Side-chain substitutions in a nanobody against an Enterobacterales antitoxin

Target antitoxin: MTIMKTKYIVIIQRAWRNDSGIGIIYSSDQIGFDKRDKAIAHGFKLGEGDDFNIGVLVNDRLVSIDWMNKPVDTEPHVLREAEEQLCLI

Starting nanobody: QVQLVESGGGLVQAGGSLRLSCAASGSISSLNAMGWYRQAPGKQRDFLAVISIDGDAYYADSVKGRFTISRDNAKNTAYLQMNSLKVEDTAVYYCAASEGGFLSYRYWGQGTQVTVSS

Co-folded model of the target and the binder:
Amino acid sequence: MTIMKTKYIVIIQRAWRNDSGIGIIYSSDQIGFDKRDKAIAHGFKLGEGDDFNIGVLVNDRLVSIDWMNKPVDTEPHVLREAEEQLCLI
Amino acid sequence: QVQLVESGGGLVQAGGSLRLSCAASGSISSLNAMGWYRQAPGKQRDFLAVISIDGDAYYADSVKGRFTISRDNAKNTAYLQMNSLKVEDTAVYYCAASEGGFLSYRYWGQGTQVTVSS
Repeated sequence: MTIMKTKYIVIIQRAWRNDSGIGIIYSSDQIGFDKRDKAIAHGFKLGEGDDFNIGVLVNDRLVSIDWMNKPVDTEPHVLREAEEQLCLI
Repeated sequence: QVQLVESGGGLVQAGGSLRLSCAASGSISSLNAMGWYRQAPGKQRDFLAVISIDGDAYYADSVKGRFTISRDNAKNTAYLQMNSLKVEDTAVYYCAASEGGFLSYRYWGQGTQVTVSS
């Protein structure tokens, strides 16, 4: 039996643009939840004007960025960039 | 543009029930979440509940078991059923809606007063 550790974090994605280019800033308060429902409630509790996403961590690696319970980004290079910005790796 | 109109607020005795409604209008083809918050005088706004377009509901711990969120997608309306009301539930209740996804916006109603008397 393989044991997988799944954690959920709140991620906010914001676009930036300047003379050098366009990109995405990923931020998180890094609070990990064992249950997706708790992470979703936490995201709505933060009360910011922008929406948030749920980062799904399996064995400490980001495997998906979800809107609530639906994946919206699973592209490996996007997930790696988010991990680097969030200091998860 | 999306507009949210709350209704159903009012005065109710402690132990009573009240059902709030929030009707969305405008460019509403993709409201992926609708939810409820409240704010009592002198306090920060509290999250209460949210429901996705697929009907998945999520609640703050403080109201789990007492409040139930639902939505009617054909009417673009969300509901908050509030049971076993307490005086501390007295607040202005706000509807919110979210487009969801990347860089989306959250829309807010103007609020409806709920007053729970002992």

Numbering is sequential along each chain, not by an antibody scheme. The nanobody's framework and CDR2 lie against a target helix bearing Asp37, Ile40, Ala41 and Phe44, and against nearby Met68. CDR1 meets the target's Trp67, while CDR3 reaches its Gln13, Ile24 and Asp51. All structures here are computed, so read every effect on binding as a prediction rather than a measurement. Each substitution is in the nanobody, and each variant is built on the incumbent, the best design so far.

We begin with Y58L and Y105W. Tyr58 in CDR2 packs against target Asp37, Ile40 and Met68, while Tyr105 in CDR3 has no steady partner. The pair is predicted to be very detrimental to binding. No reliable pose emerges, and this variant alone cannot apportion the blame.

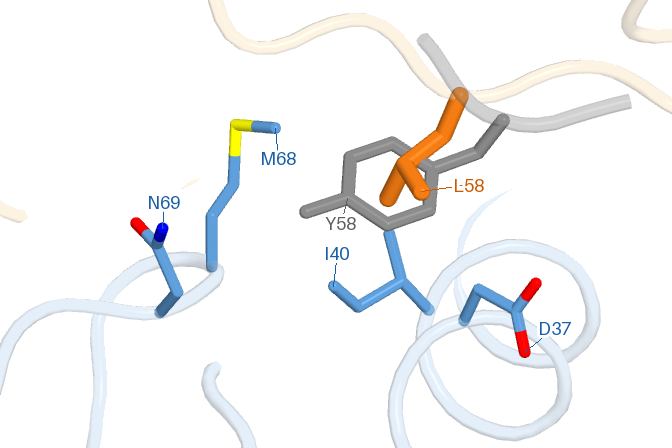
Y58L beside target Asp37, Ile40, Met68 and Asn69, with the old side chain gray, the new one orange and target residues blue. In every panel, a dashed line is a polar contact in that particular model; a bond that most other predictions lack is treated as absent in the text.

Next, Y58L alone replaces that same ring. In the model, the variant performs about like the incumbent. Leucine keeps target Asp37 and Ile40 but loses Met68, so a smaller hydrophobe seems adequate. That implicates Y105W, alone or in combination, in the previous loss.

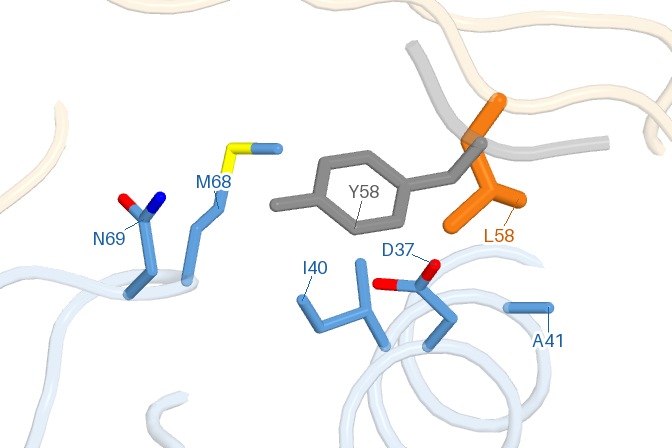
Y58L with target Asp37, Ile40, Ala41, Met68 and Asn69.

S52Y enlarges a CDR2 serine that rests on target Met68. The predicted interaction is far weaker than the incumbent's. The complex cannot be placed with confidence, perhaps because there is no room for a ring.

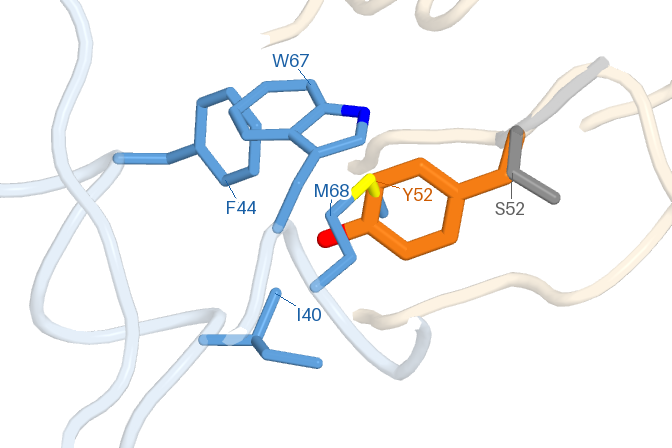
S52Y laid onto the incumbent's pose, with target Ile40, Phe44, Trp67 and Met68.

S52K with Y58I changes both of those neighbors of target Met68. Together they push predicted binding downward. Lys52 keeps that contact and hydrogen bonds to target Asn69, while Ile58 holds only Asp37 and Ile40. The salt bridge from binder Asp54 to target Lys70 disappears, possibly contributing, though neither substitution is isolated.

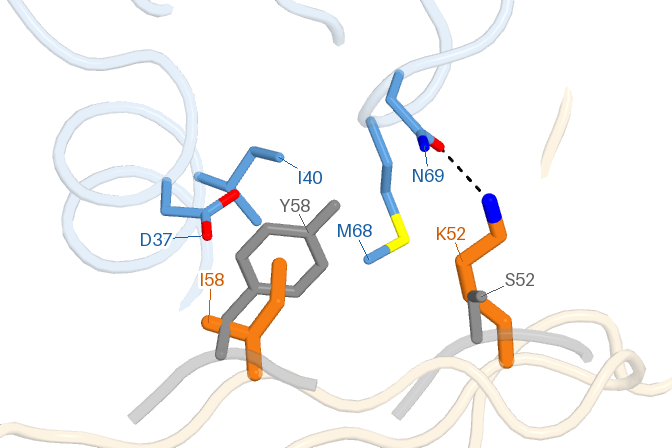
S52K and Y58I with target Asp37, Ile40, Met68 and Asn69.

S52L with D54Q alters the serine on target Met68 and the aspartate paired with target Lys70. In short, expect worse binding. Leu52 still touches the methionine, but neutral Gln54 finds no lasting partner. Either the lost charge pair or the extra bulk at 52 could be responsible.

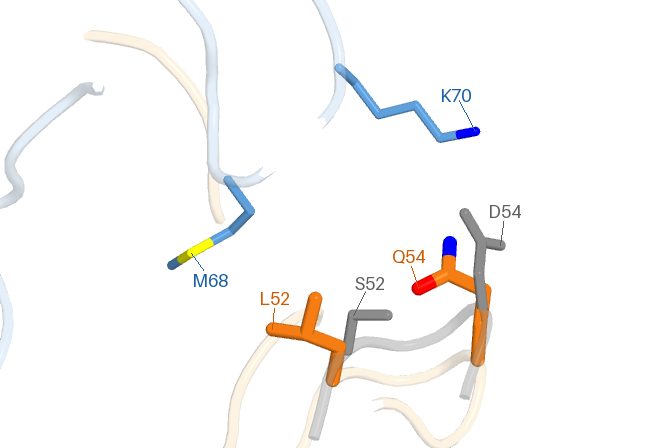
S52L and D54Q with target Met68 and Lys70.

S104T adds a methyl to a CDR3 serine that hydrogen bonds to target Asp51. It is predicted to be roughly neutral. Threonine makes the same bond, presumably because the hydroxyl is retained.

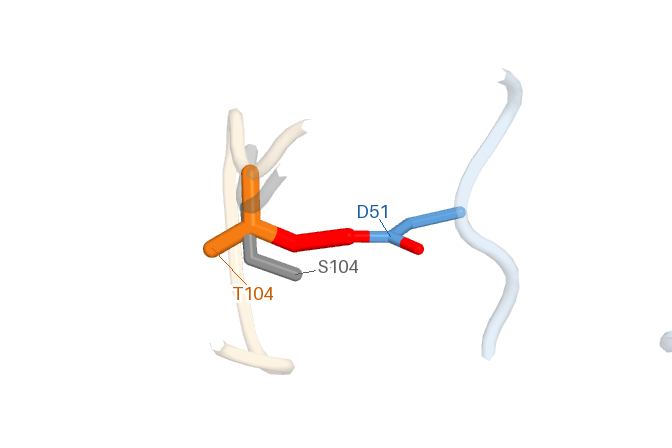
S104T with target Asp51.

Y58E puts an acid in place of the ring on target Asp37, Ile40 and Met68. The variant falls far below the incumbent in the prediction. It has no dependable pose, and a carboxylate would likely be repelled by Asp37 and poorly solvated against the two hydrophobes.

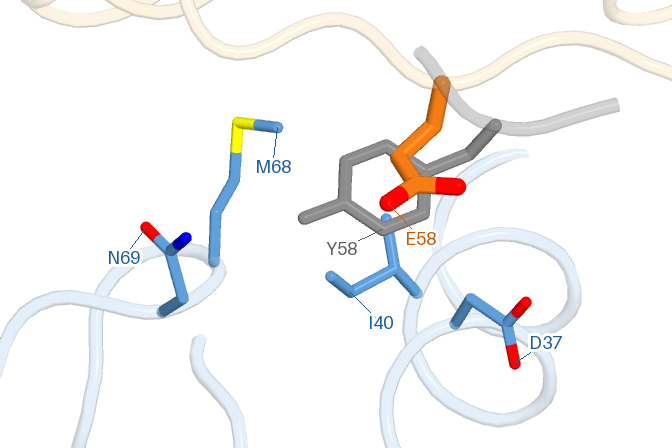
Y58E with target Asp37, Ile40, Met68 and Asn69.

V50I lengthens a CDR2 valine lying against target Phe44 and Met68. The modeled interaction about matches the incumbent's. Isoleucine keeps only Phe44, and binder Gly101 gains a backbone hydrogen bond to target Asn53. Either branched hydrophobe appears to serve.

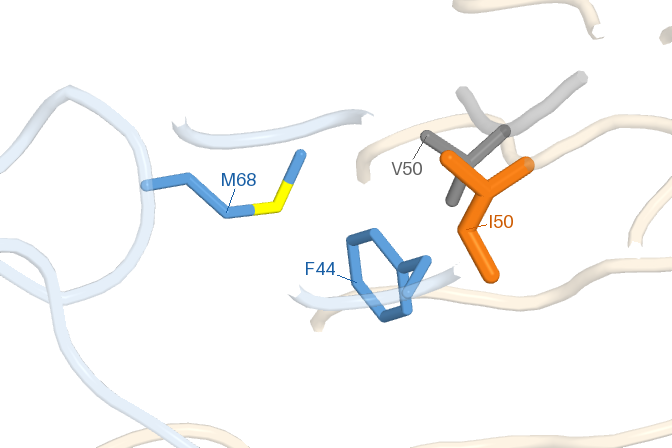
V50I with target Phe44 and Met68.

D56N and R106F replace an aspartate hydrogen bonded to target Asn69 and a CDR3 arginine lying on target Phe44. Predicted binding goes essentially nowhere. Asn56 only grazes Asn69, while Phe106 spreads over target Phe44, Gly49 and Asp51. The changes may offset each other, or both may matter little.

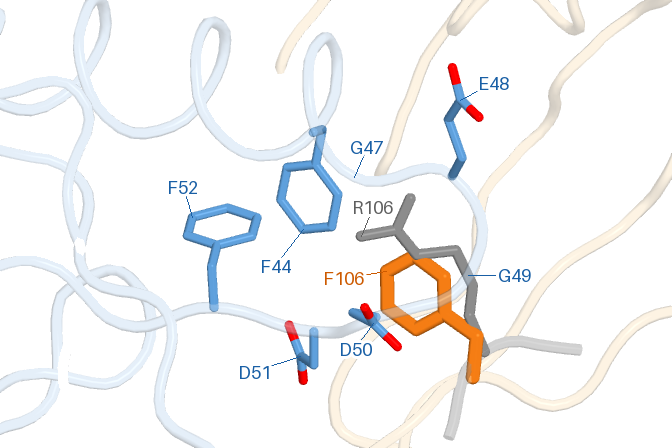
R106F with target Phe44, Gly49 and Asp51.

Y58K and G101F replace the tyrosine on target Asp37, Ile40 and Met68 and a CDR3 glycine that brushes target Asp51 and Trp67. The forecast is much worse binding. No convincing pose is found; a charge on the hydrophobic patch or crowding in the loop could explain it.

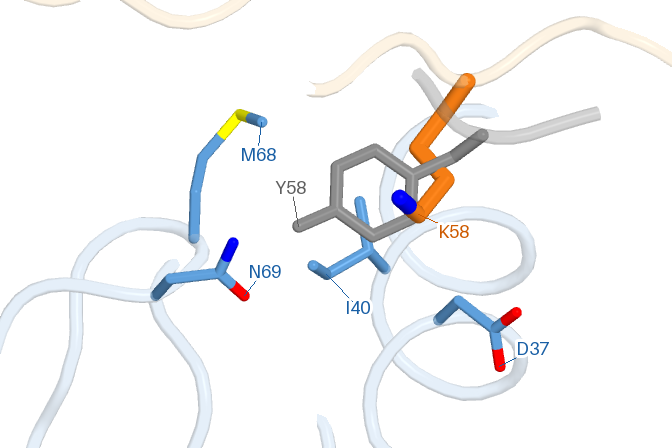
Y58K with target Asp37, Ile40, Met68 and Asn69.

G100V gives a side chain to the adjacent glycine, also in light contact with target Asp51 and Trp67. It is predicted to harm binding. The pose becomes uncertain, suggesting that the loop needs glycine's small size or backbone freedom here.

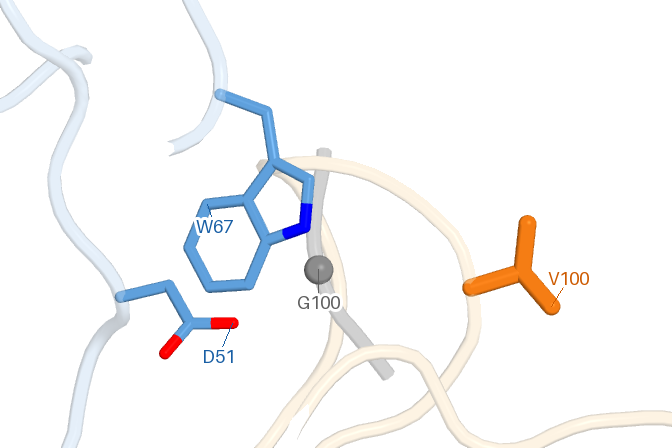
G100V laid onto the incumbent's pose, with target Asp51 and Trp67.

L103V shortens the CDR3 leucine that sits on target Ala15. The variant is computed to perform much like the incumbent. Valine only skims target Gln13, Ala15 and Ile24, while binder Phe102 picks up target Tyr26 and Ile65, perhaps compensating.

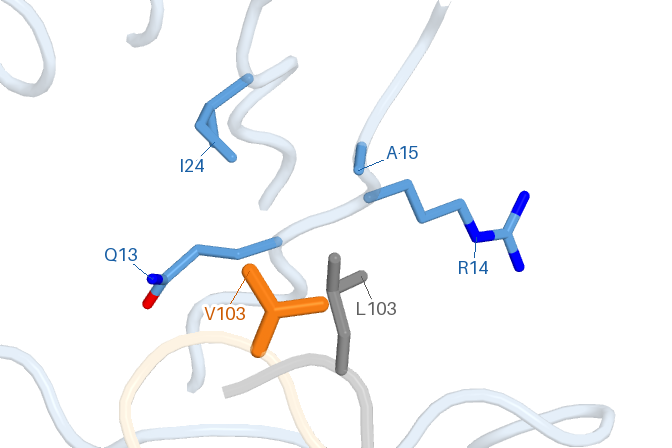
L103V with target Gln13, Arg14, Ala15 and Ile24.

Y59V trims a CDR2 tyrosine that hardly reaches target Ala41. The predicted interaction is weaker than the incumbent's. Valine has no consistent target contact, but so small a change at the interface does not explain the loss.

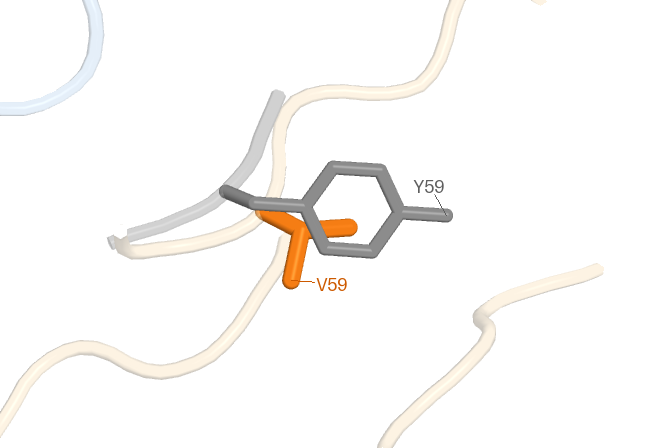
Y59V, with no target residue close enough to draw.

S52K with S104Y enlarges the serines on target Met68 and Asp51. This drives predicted binding sharply downward. No trustworthy pose remains. Every variant with a larger residue at 52 has lost ground, so we cannot single out the tyrosine.

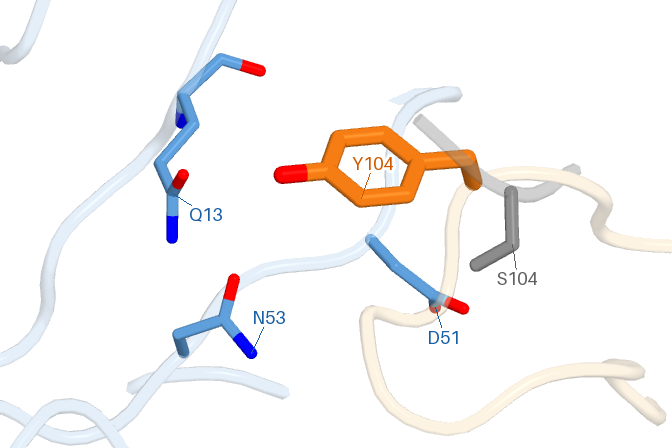
S104Y laid onto the incumbent's pose, with target Gln13, Asp51 and Asn53.

S104K with R106F changes the serine bonded to target Asp51 and the arginine on target Phe44. The short version is likely better binding, and this variant becomes the incumbent. Phe106 packs against target Phe44 and Gly49, while Lys104 only brushes Asp51. A positive charge near that acid is plausible chemistry, but these contacts do not show which substitution helps.

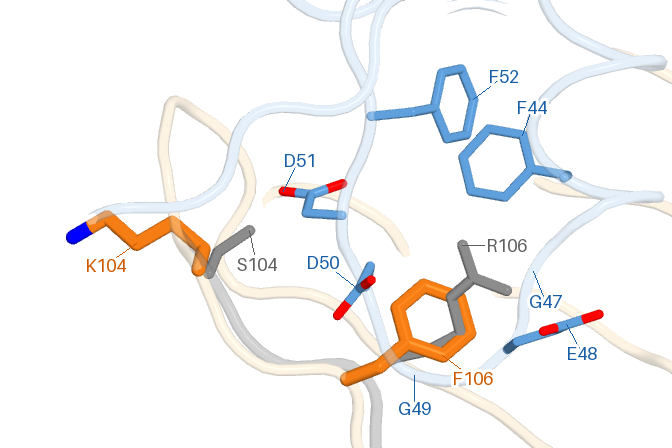
S104K and R106F with target Phe44, Glu48, Asp50 and Asp51.

S98T modifies a CDR3 serine that, in this incumbent, lies against target Trp67. It is predicted to benefit binding and is carried forward. Threonine keeps the contact, binder Asn32 gains a hydrogen bond to the same tryptophan, and binder Gly101 and Phe102 engage target Asn53 and Tyr26, respectively. The added methyl may fit the indole better or steady the loop.

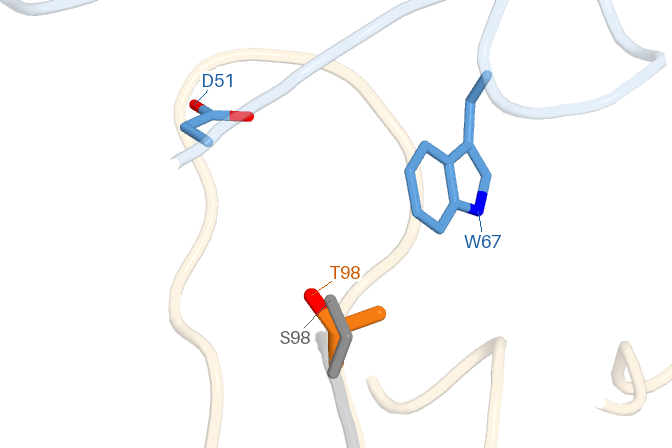
S98T with target Asp51 and Trp67.

A33P replaces a CDR1 alanine that now only lightly touches target Phe44, Trp67 and Met68. The modeled variant outperforms the incumbent and takes its place. Proline packs against these same residues, and binder Asn32 now bonds to Trp67 through its backbone. Binder Phe102 gains backbone hydrogen bonds to target Gln13 and Asn53, although binder Ser52 and Asp56 lose their contacts. The ring probably fills a hydrophobic hollow while stiffening CDR1.

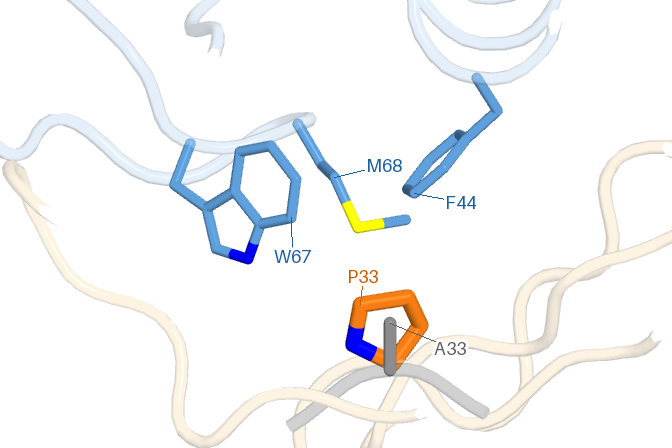
A33P with target Phe44, Trp67 and Met68.

P33E with Y58R puts charges in place of the proline on target Phe44, Trp67 and Met68 and the tyrosine on target Asp37, Ile40 and Met68. The computed interaction is far weaker than the incumbent's. There is no credible pose, consistent with the cost of burying charge, though either substitution might suffice.

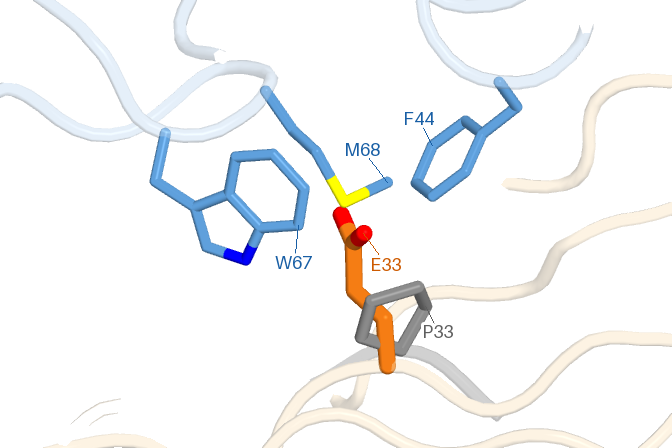
P33E laid onto the incumbent's pose, with target Phe44, Trp67 and Met68.

K104S restores the original serine. In the current incumbent, Lys104 forms a salt bridge and a backbone hydrogen bond with target Asp51, bonds to Asn53 and the Phe52 backbone, and packs against Trp67. The reversion pushes predicted binding downward. Serine scarcely reaches Asp51, and binder Thr98 loses target Trp67. This isolates the lysine's contribution, which probably comes from its reach and charge.

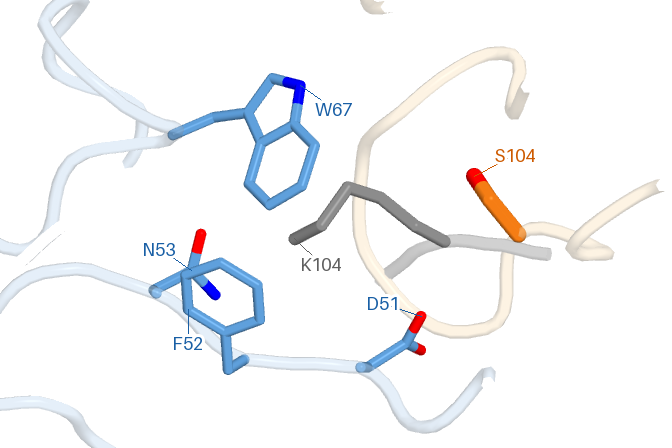
K104S with target Asp51, Phe52, Asn53 and Trp67.

The best design overall carries A33P, S98T, S104K and R106F. It is predicted to bind far better than the starting nanobody, with a confidently modeled interface.

Final nanobody: QVQLVESGGGLVQAGGSLRLSCAASGSISSLNPMGWYRQAPGKQRDFLAVISIDGDAYYADSVKGRFTISRDNAKNTAYLQMNSLKVEDTAVYYCAATEGGFLKYFYWGQGTQVTVSS

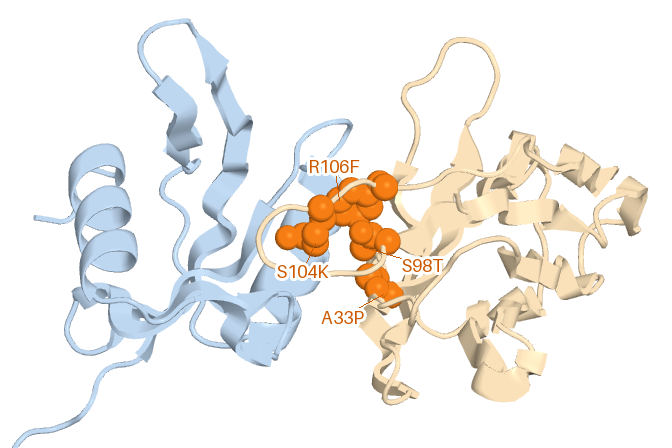
The final complex, with the target pale blue, the binder pale orange and side chains that differ from the start as orange spheres.

The predictions favor close, nonpolar packing over the target's Phe44, Trp67 and Met68, with proline at binder position 33, threonine at 98, and valine or isoleucine at 50. Binder Phe106 also ends up on Trp67, though its own benefit is never isolated. At 58, tyrosine or leucine suits the patch around target Ile40. Binder Phe47 on the target helix and Phe102 against target Ile24, Tyr26 and Ile65 make broad contacts but are never varied.

Among polar contacts, the models favor lysine at binder position 104, reaching target Asp51 and Asn53, and tentatively an aspartate at 54, facing target Lys70. They argue for keeping binder Gly100 and Tyr59, and against bulk at 52 or an acid at 58. Positive charge at 58, an acid at 33 and large aromatics newly placed at 101, 104 or 105 also look best avoided, though each is seen only alongside another substitution.